# Refining a minibinder against a cupin protein, mutant by mutant

The target is a quercetin dioxygenase-like cupin family protein from Actinomycetes. Its site is a sheet of strands bearing aromatic and aliphatic side chains, bordered by helical segments, loops and charged residues.

Target sequence: MRYTYEPQTEDSYKPEYGVRIRRFTELLAKTGPANTKLGSAVSYIQPGESVQEHQHPVTELLFLINGKARVRVEDTVQEMSEGDVIVIEGDQVHQVSNAGDEPIRFFSFWWSEPEK

The binder is an 86-residue miniprotein that lays its first two helices across this sheet.

Starting sequence: SKIRRKIKQLAELAADINEFAAETGGPNEQGAQIALNIGFKFLLAYAQNGEESIDEEELEEAIDMLEEMLEKMESGDFNADDFNLN

Modelled complex:
């Protein structure tokens, strides 16, 4: 089922959306312009696991480092192999699943599109 | 293709550096910031404009830099001043 994690004060990998996630958003905030809203994380997804289905207004880039994955965006399913990238525009329901037999990692970034 | 393989290599290095820095903390976190910015630059370009938009020499230089960074972190010799961009 879920993996167990040992959080330290705040920065260990945490169970989010049913998988293990390490967020790097604070590091990016320190290095970018004050008005840049770039987030980033690595997600570890075990065989048989899926990221909890969700949506958000930000655009998200997901790069599959290894293995095989399945990404559903609304009613469309996209199969992914390692080295593939998908960019999901905001306000679309999506779910990422491990489609293989080994743990996989997704390296992701998200941001808000400029108005207009 | 060569660029697709190198993009995967770059992404893997950037992710490994960030995970290593998360476990070790301290000065390695500055290296992680550098690696995140480099990773984002190339992955976004790859996603938006395809592999044809990627300068292979620039990509190889980035890979070499991240490889050296990780080696220095793992050996305890990391110094962020050695890896500053302009």
């Amino acid at each position: 089922m879920r993996y167990t994690y040992e959080p330290q004060t705040e920065d260990s990998y945490k169970p989010e959306y049913g998988v293990r996630i390490r967020r790097f958003t604070e590091l990016l905030a320190k290095t970018g312009p004050a008005n840049t809203k770039l987030g980033s994380a690595v997600s570890y997804i075990q065989p048989g696991e899926s990221v909890q289905e969700h949506q958000h207004p930000v655009t998200e880039l997901l790069f599959l480092i290894n293995g095989k994955a399945r990404v559903r965006v609304e009613d469309t399913v996209q199969e992914m192999s390692e080295g593939d990238v998908i960019v999901i525009e905001g306000d679309q329901v999506h779910q990422v699943s491990n489609a293989g037999d080994e743990p996989i990692r997704f390296f992701s970034f998200w941001w808000s599109e400029p108005e207009k | 293709s060569k660029i697709r393989r190198k993009i995967k290599q770059l992404a893997e290095l950037a992710a490994d550096i960030n995970e290593f820095a998360a476990e070790t903390g301290g000065p390695n976190e500055q290296g992680a910031q550098i690696a995140l910015n480099i990773g984002f630059k190339f992955l976004l370009a790859y996603a938006q404009n395809g592999e044809e938009s990627i300068d292979e020499e620039e990509l190889e230089e980035a890979i070499d830099m991240l490889e050296e960074m990780l080696e220095k972190m793992e050996s305890g010799d990391f110094n962020a001043d050695d890896f500053n961009l302009n």

Every structure and outcome described here is computed, not measured. Each mutant is built on the running best, initially the starting design, and compared with it.

## 1. Mutant G39W

Binder G39, in helix 2, only grazes target F109. G39W is predicted to weaken binding greatly. The mutant cannot be placed reliably on the target, perhaps because the helix lies too close to the sheet to admit an indole ring. Glycine stays.

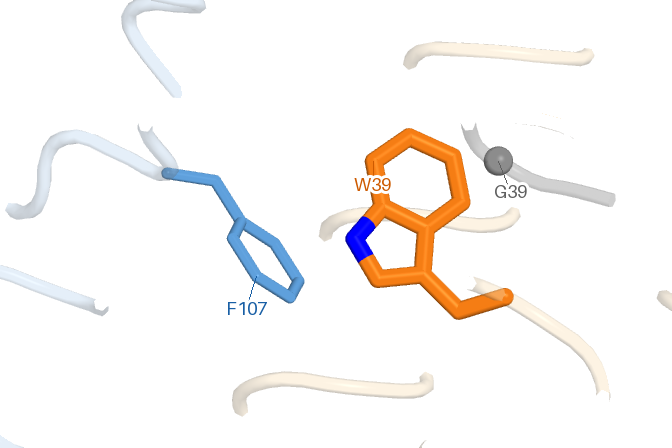
G39W near target F107, with the old residue in gray, the new one in orange and the target in blue. Only one of the repeated predictions is pictured each time, with dashes for its possible hydrogen bonds; the description keeps to bonds found in a majority of the models.

## 2. Mutant L43F

Binder L43, in helix 2, rests against target L61, F63 and F107. With L43F, predicted engagement of the target wanes sharply. No dependable binding mode emerges. Phenylalanine is still hydrophobic, so its larger, flatter shape is the likely problem.

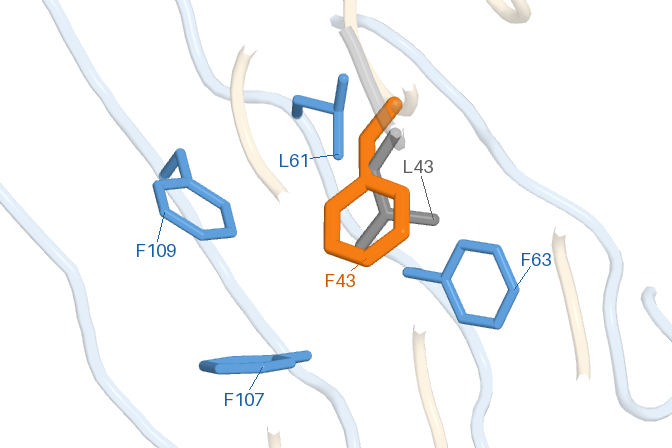
L43F among target L61, F63, F107 and F109.

## 3. Mutant N18I

Binder N18, in helix 1, touches target F24. Under N18I, modelled binding is better. Isoleucine keeps that contact and also reaches target F107, and a hydrocarbon side chain probably suits these rings better than a polar amide. N18I is carried forward.

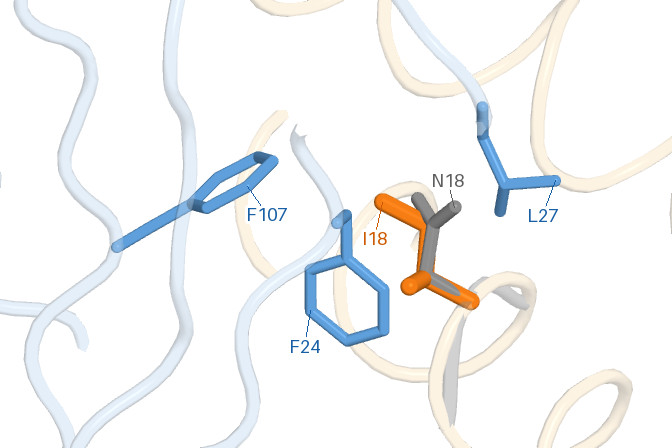
N18I beside target F24, L27 and F107.

## 4. Mutant F40A

Binder F40, in helix 2, lies against target L38, F109 and W111. The sequence containing F40A is predicted to bind far more loosely. Its placement becomes uncertain, plausibly because a methyl group leaves most of this hydrophobic patch uncovered.

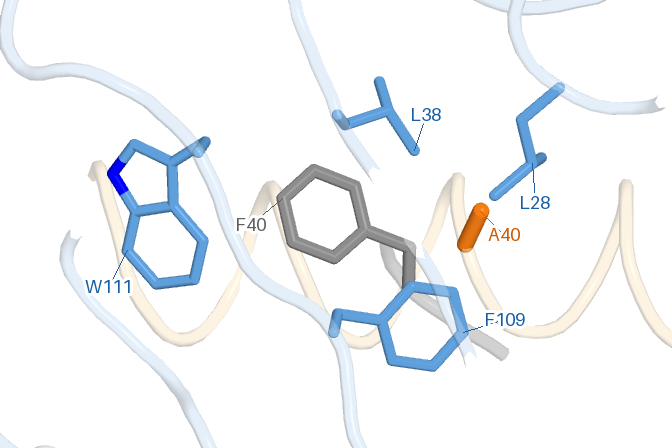
F40A with target L28, L38, F109 and W111.

## 5. Mutant Q9R+A15L

Both mutations are in binder helix 1, where Q9 has no lasting target contact and A15 just brushes target V42, I65, R105 and F107. Given Q9R+A15L, the mutant is expected to surpass the running best, and both mutations are kept.

L15 nestles against target F24, V42, I65 and F107, while R9 finds no steady partner. Salt bridges form from binder K8 to target E82 and from binder E19 to target R22, while that from binder D16 to target R105 disappears. Leucine filling a hollow is the likeliest explanation, but neither mutation is tested alone.

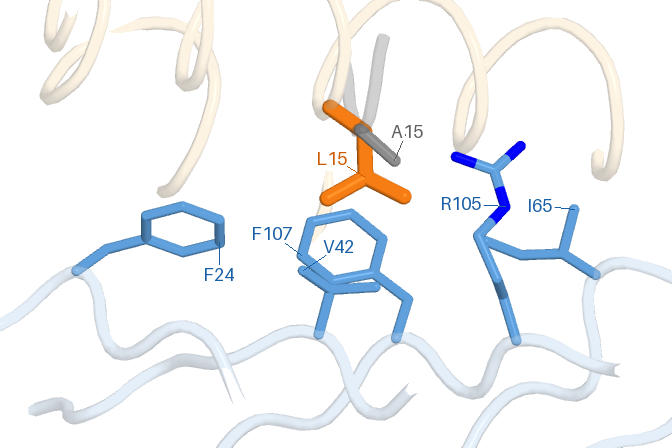
A15L among target F24, V42, I65, R105 and F107.

## 6. Mutant I18F+E29Y

Binder I18 contacts target F24 and F107, and binder E29, in helix 2, contacts target L27 and T31. I18F+E29Y is computed to weaken binding severely, leaving no trustworthy arrangement of the complex. Either new ring could crowd the interface, and their effects cannot be separated.

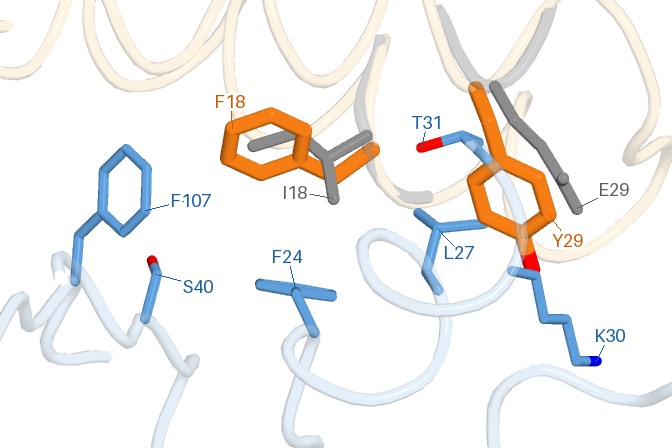
I18F+E29Y laid onto the earlier design's pose, with target F24, L27, K30, T31, S40 and F107.

## 7. Mutant L44F

Binder L44, in helix 2, touches target L61 and W111. Predicted engagement by the L44F mutant declines. The ring still meets target W111 but misses L61, and neighboring binder L43 loses target F109. Leucine's forked tip seems the better shape for spanning this spot.

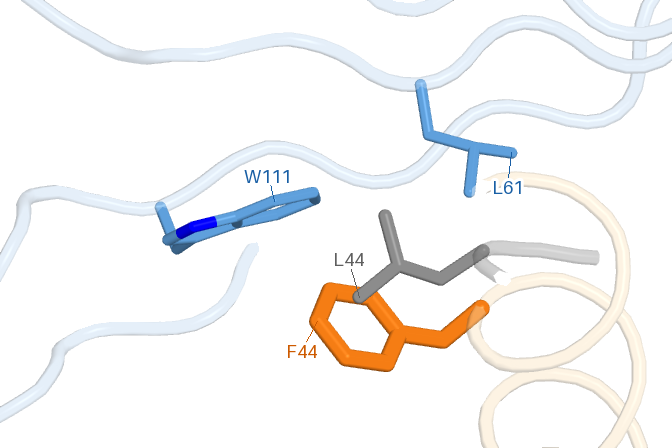
L44F beside target L61 and W111.

## 8. Mutant F40R

This mutation replaces the binder ring that covers target L38, F109 and W111. Under F40R, computed binding is worse. Arginine still lies along target F109 and W111 but loses L38, and binder E19 loses its hydrogen bond to target Y13. The long side chain probably replaces some of the ring's packing, which would explain why it costs less than alanine.

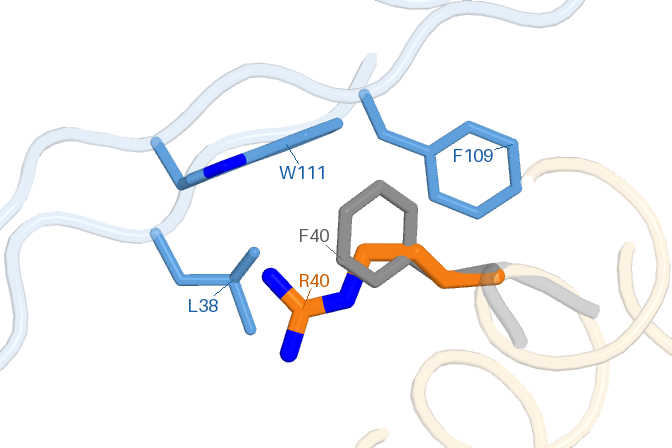
F40R with target L38, F109 and W111.

## 9. Mutant L43E

In the running best, binder L43 sits among target L61, F63 and F109. The sequence containing L43E is predicted to bind much more loosely, with no clear docking position. Burying a carboxylate here is probably costly. Together with L43F, this suggests that both shape and nonpolar character matter.

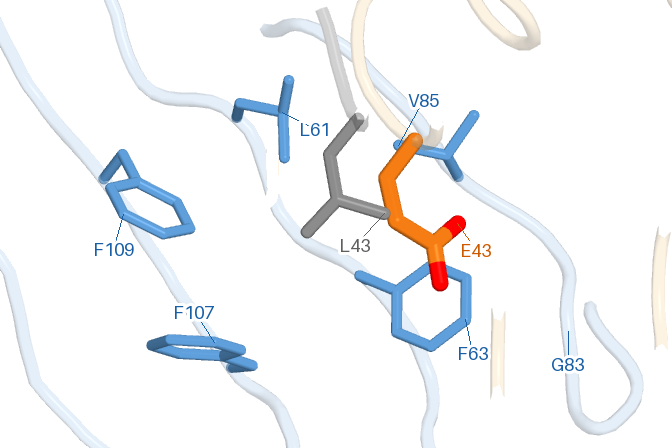
L43E laid onto the earlier design's pose, with target residues including L61, F63, V85 and F109.

## 10. Mutant E23V+E29W

Binder E23, in helix 1, forms a salt bridge with target R22, while binder E29 touches target L27 and T31. Given E23V+E29W, the mutant is expected to fall far short of the running best. V23 merely skims target Q8, and W29 meets target E6 and L27. The lost salt bridge, the added bulk or both may be responsible.

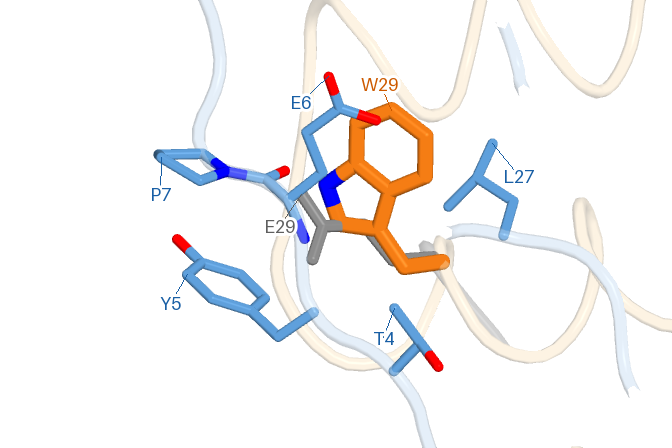
E29W with the old binder laid onto the new pose, near target T4, Y5, E6, P7 and L27.

## 11. Mutant L36N

Binder L36, in helix 2, contacts target L28, S40, F107 and F109. L36N is predicted to strengthen binding, and joins the running best.

Asparagine stays against target L28 and F109 and adds a hydrogen bond to target S40. Elsewhere, binder E19, E29 and Q33 gain contacts with target Y5, K30 and N35, respectively. The amide probably helps by giving the serine a polar partner in otherwise greasy surroundings, something leucine cannot do.

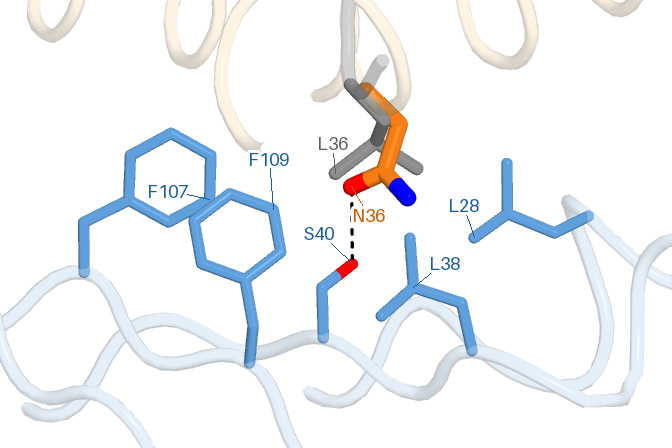
L36N among target L28, L38, S40, F107 and F109.

## 12. Mutant I18Y

Binder I18 still rests on target F24 and F107. With I18Y, modelled engagement drops steeply. Tyrosine touches the same rings, but the hydrogen bond from binder N36 to target S40 is gone. The bulky phenol may disturb that nearby pairing, so a mutation's neighbors deserve as much inspection as its own contacts.

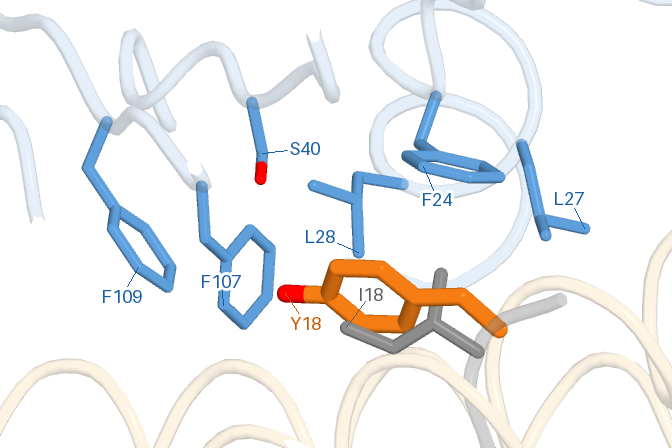
I18Y with target F24, L27, L28, S40, F107 and F109.

## 13. Mutant I18L

Here the binder isoleucine facing target F24 and F107 becomes its isomer. Under I18L, predicted binding is essentially unaffected. Leucine preserves both contacts, and binder N36 keeps its hydrogen bond. Moderate size and aliphatic character seem to matter more than where the side chain branches. The running best retains I18.

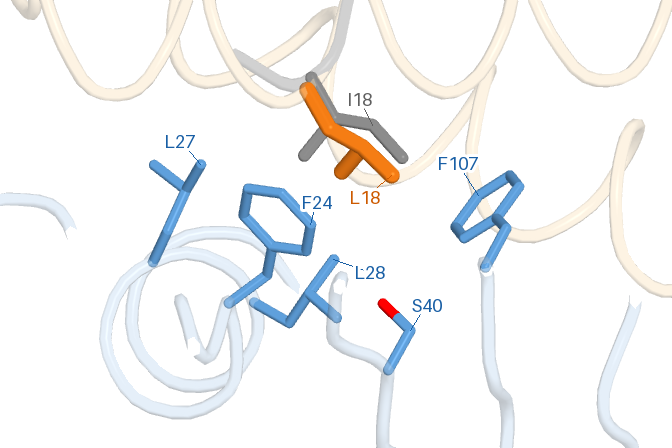
I18L with target F24, L27, L28, S40 and F107.

## 14. Mutant A22V

Binder A22, in helix 1, makes only glancing contact with target R22 and L27. The sequence containing A22V is computed to bind more loosely. Valine presses on target F24 and L27, while binder E29 and Q33 lose target K30 and N35, respectively. The extra bulk may nudge this edge out of position, and valine also favors helices less than alanine does.

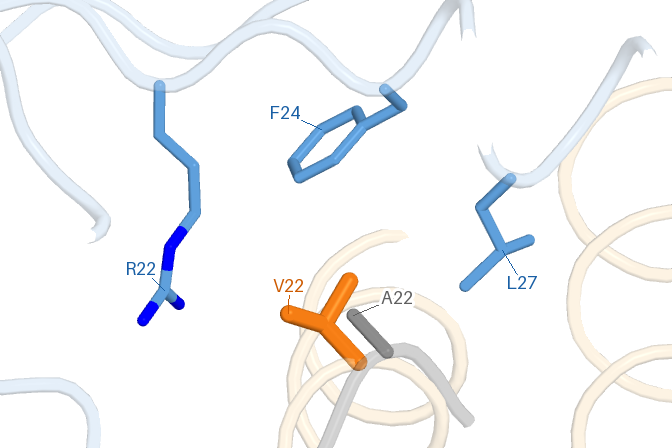
A22V beside target R22, F24 and L27.

## 15. Mutant L15I

Binder L15 now contacts target F24, V42 and F107. Given L15I, the mutant is expected to roughly equal the running best. Isoleucine keeps target V42 and F107 and trades F24 for I65, apparently an even exchange of hydrophobic contact. L15 stays.

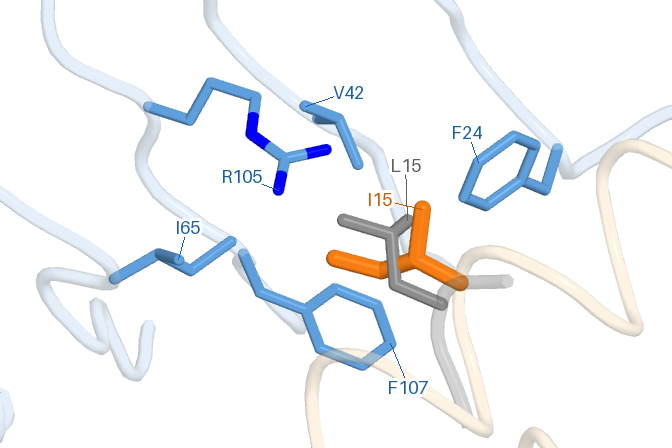
L15I among target F24, V42, I65, R105 and F107.

## 16. Mutant K8Y

Binder K8, in helix 1, lies against target F63 and forms a salt bridge with target E82. K8Y is predicted to weaken binding drastically, and the mutant has no reliable placement. Lysine offers a flexible hydrocarbon stem and a charged tip, a combination that a rigid, neutral ring probably cannot replace.

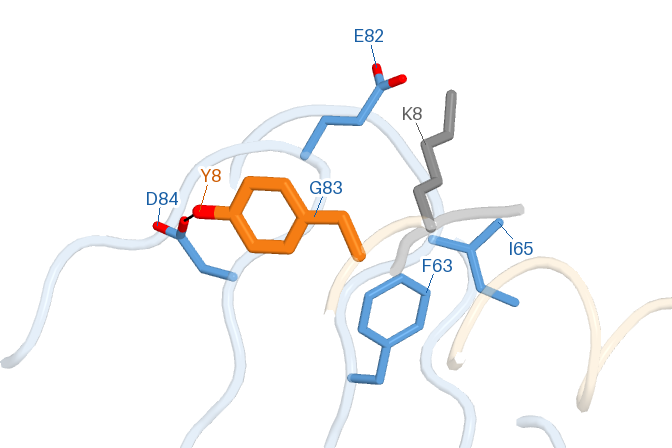
K8Y near target F63, I65, E82, G83 and D84.

## 17. Mutant I7M+E23D

In binder helix 1, I7 touches target F63, while E23 pairs with target R22 but lies near the like charge of target E10. With I7M+E23D, predicted engagement is about unchanged. M7 has only faint contact with target F63, while D23 keeps the salt bridge without the close approach to target E10. The mutations may each be neutral or may offset one another, and neither is kept.

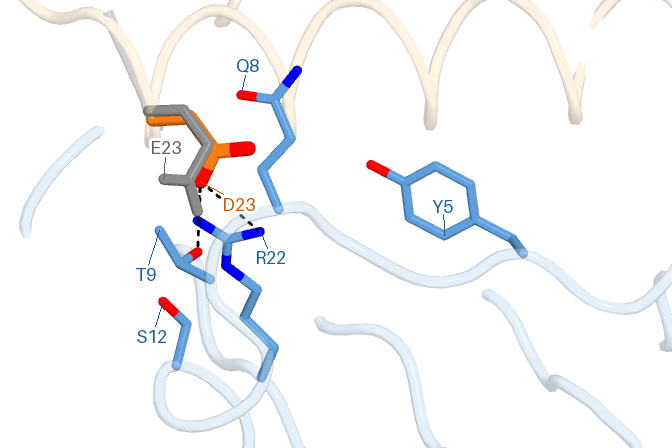
E23D near target Y5, Q8, T9, S12 and R22.

## The best design and what the target wants

The best design is mutant 11, which carries Q9R+A15L+N18I+L36N. It is predicted to bind far better than the starting design, with a confidently modelled interface.

Final sequence: SKIRRKIKRLAELALDIIEFAAETGGPNEQGAQIANNIGFKFLLAYAQNGEESIDEEELEEAIDMLEEMLEKMESGDFNADDFNLN

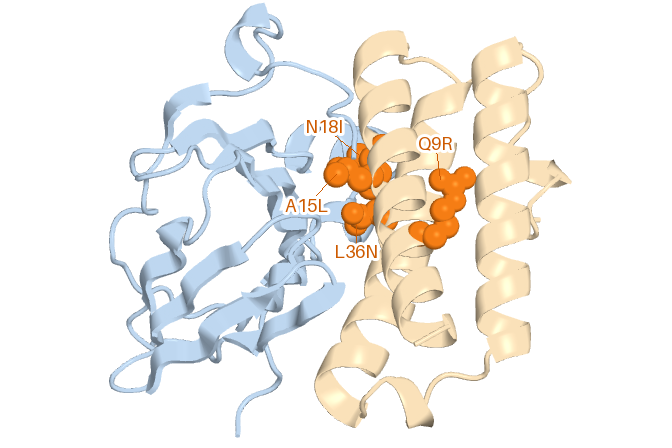
The whole final complex, with the target in pale blue, the binder in pale orange and the side chains that differ from the start as orange spheres.

The predictions favor a closely fitted hydrophobic core. On binder helix 1, positions 15 and 18 suit leucine or isoleucine, facing the patch around target F24, V42 and F107. On helix 2, they favor F40 over target L38, F109 and W111, with leucines at 43 and 44 covering target L61 and the adjacent rings.

Polar groups are favored where they have a partner. Binder N36 hydrogen-bonds to target S40 beside the core. At the rim, the model pairs binder R4 and K8 with target D84 and E82, binder E19 and E23 with target R22, and binder E29 with target K30. Of these charged positions, only K8 is tested alone.

The predictions disfavor enlarging binder G39 or A22, placing aromatic rings at binder positions 8, 18, 43 or 44, trimming F40, and introducing charge at 40 or 43. Aromatics at binder position 29 are also suspect, though they appear only alongside other mutations. Added hydrophobic bulk seems to help only where the target leaves room for it.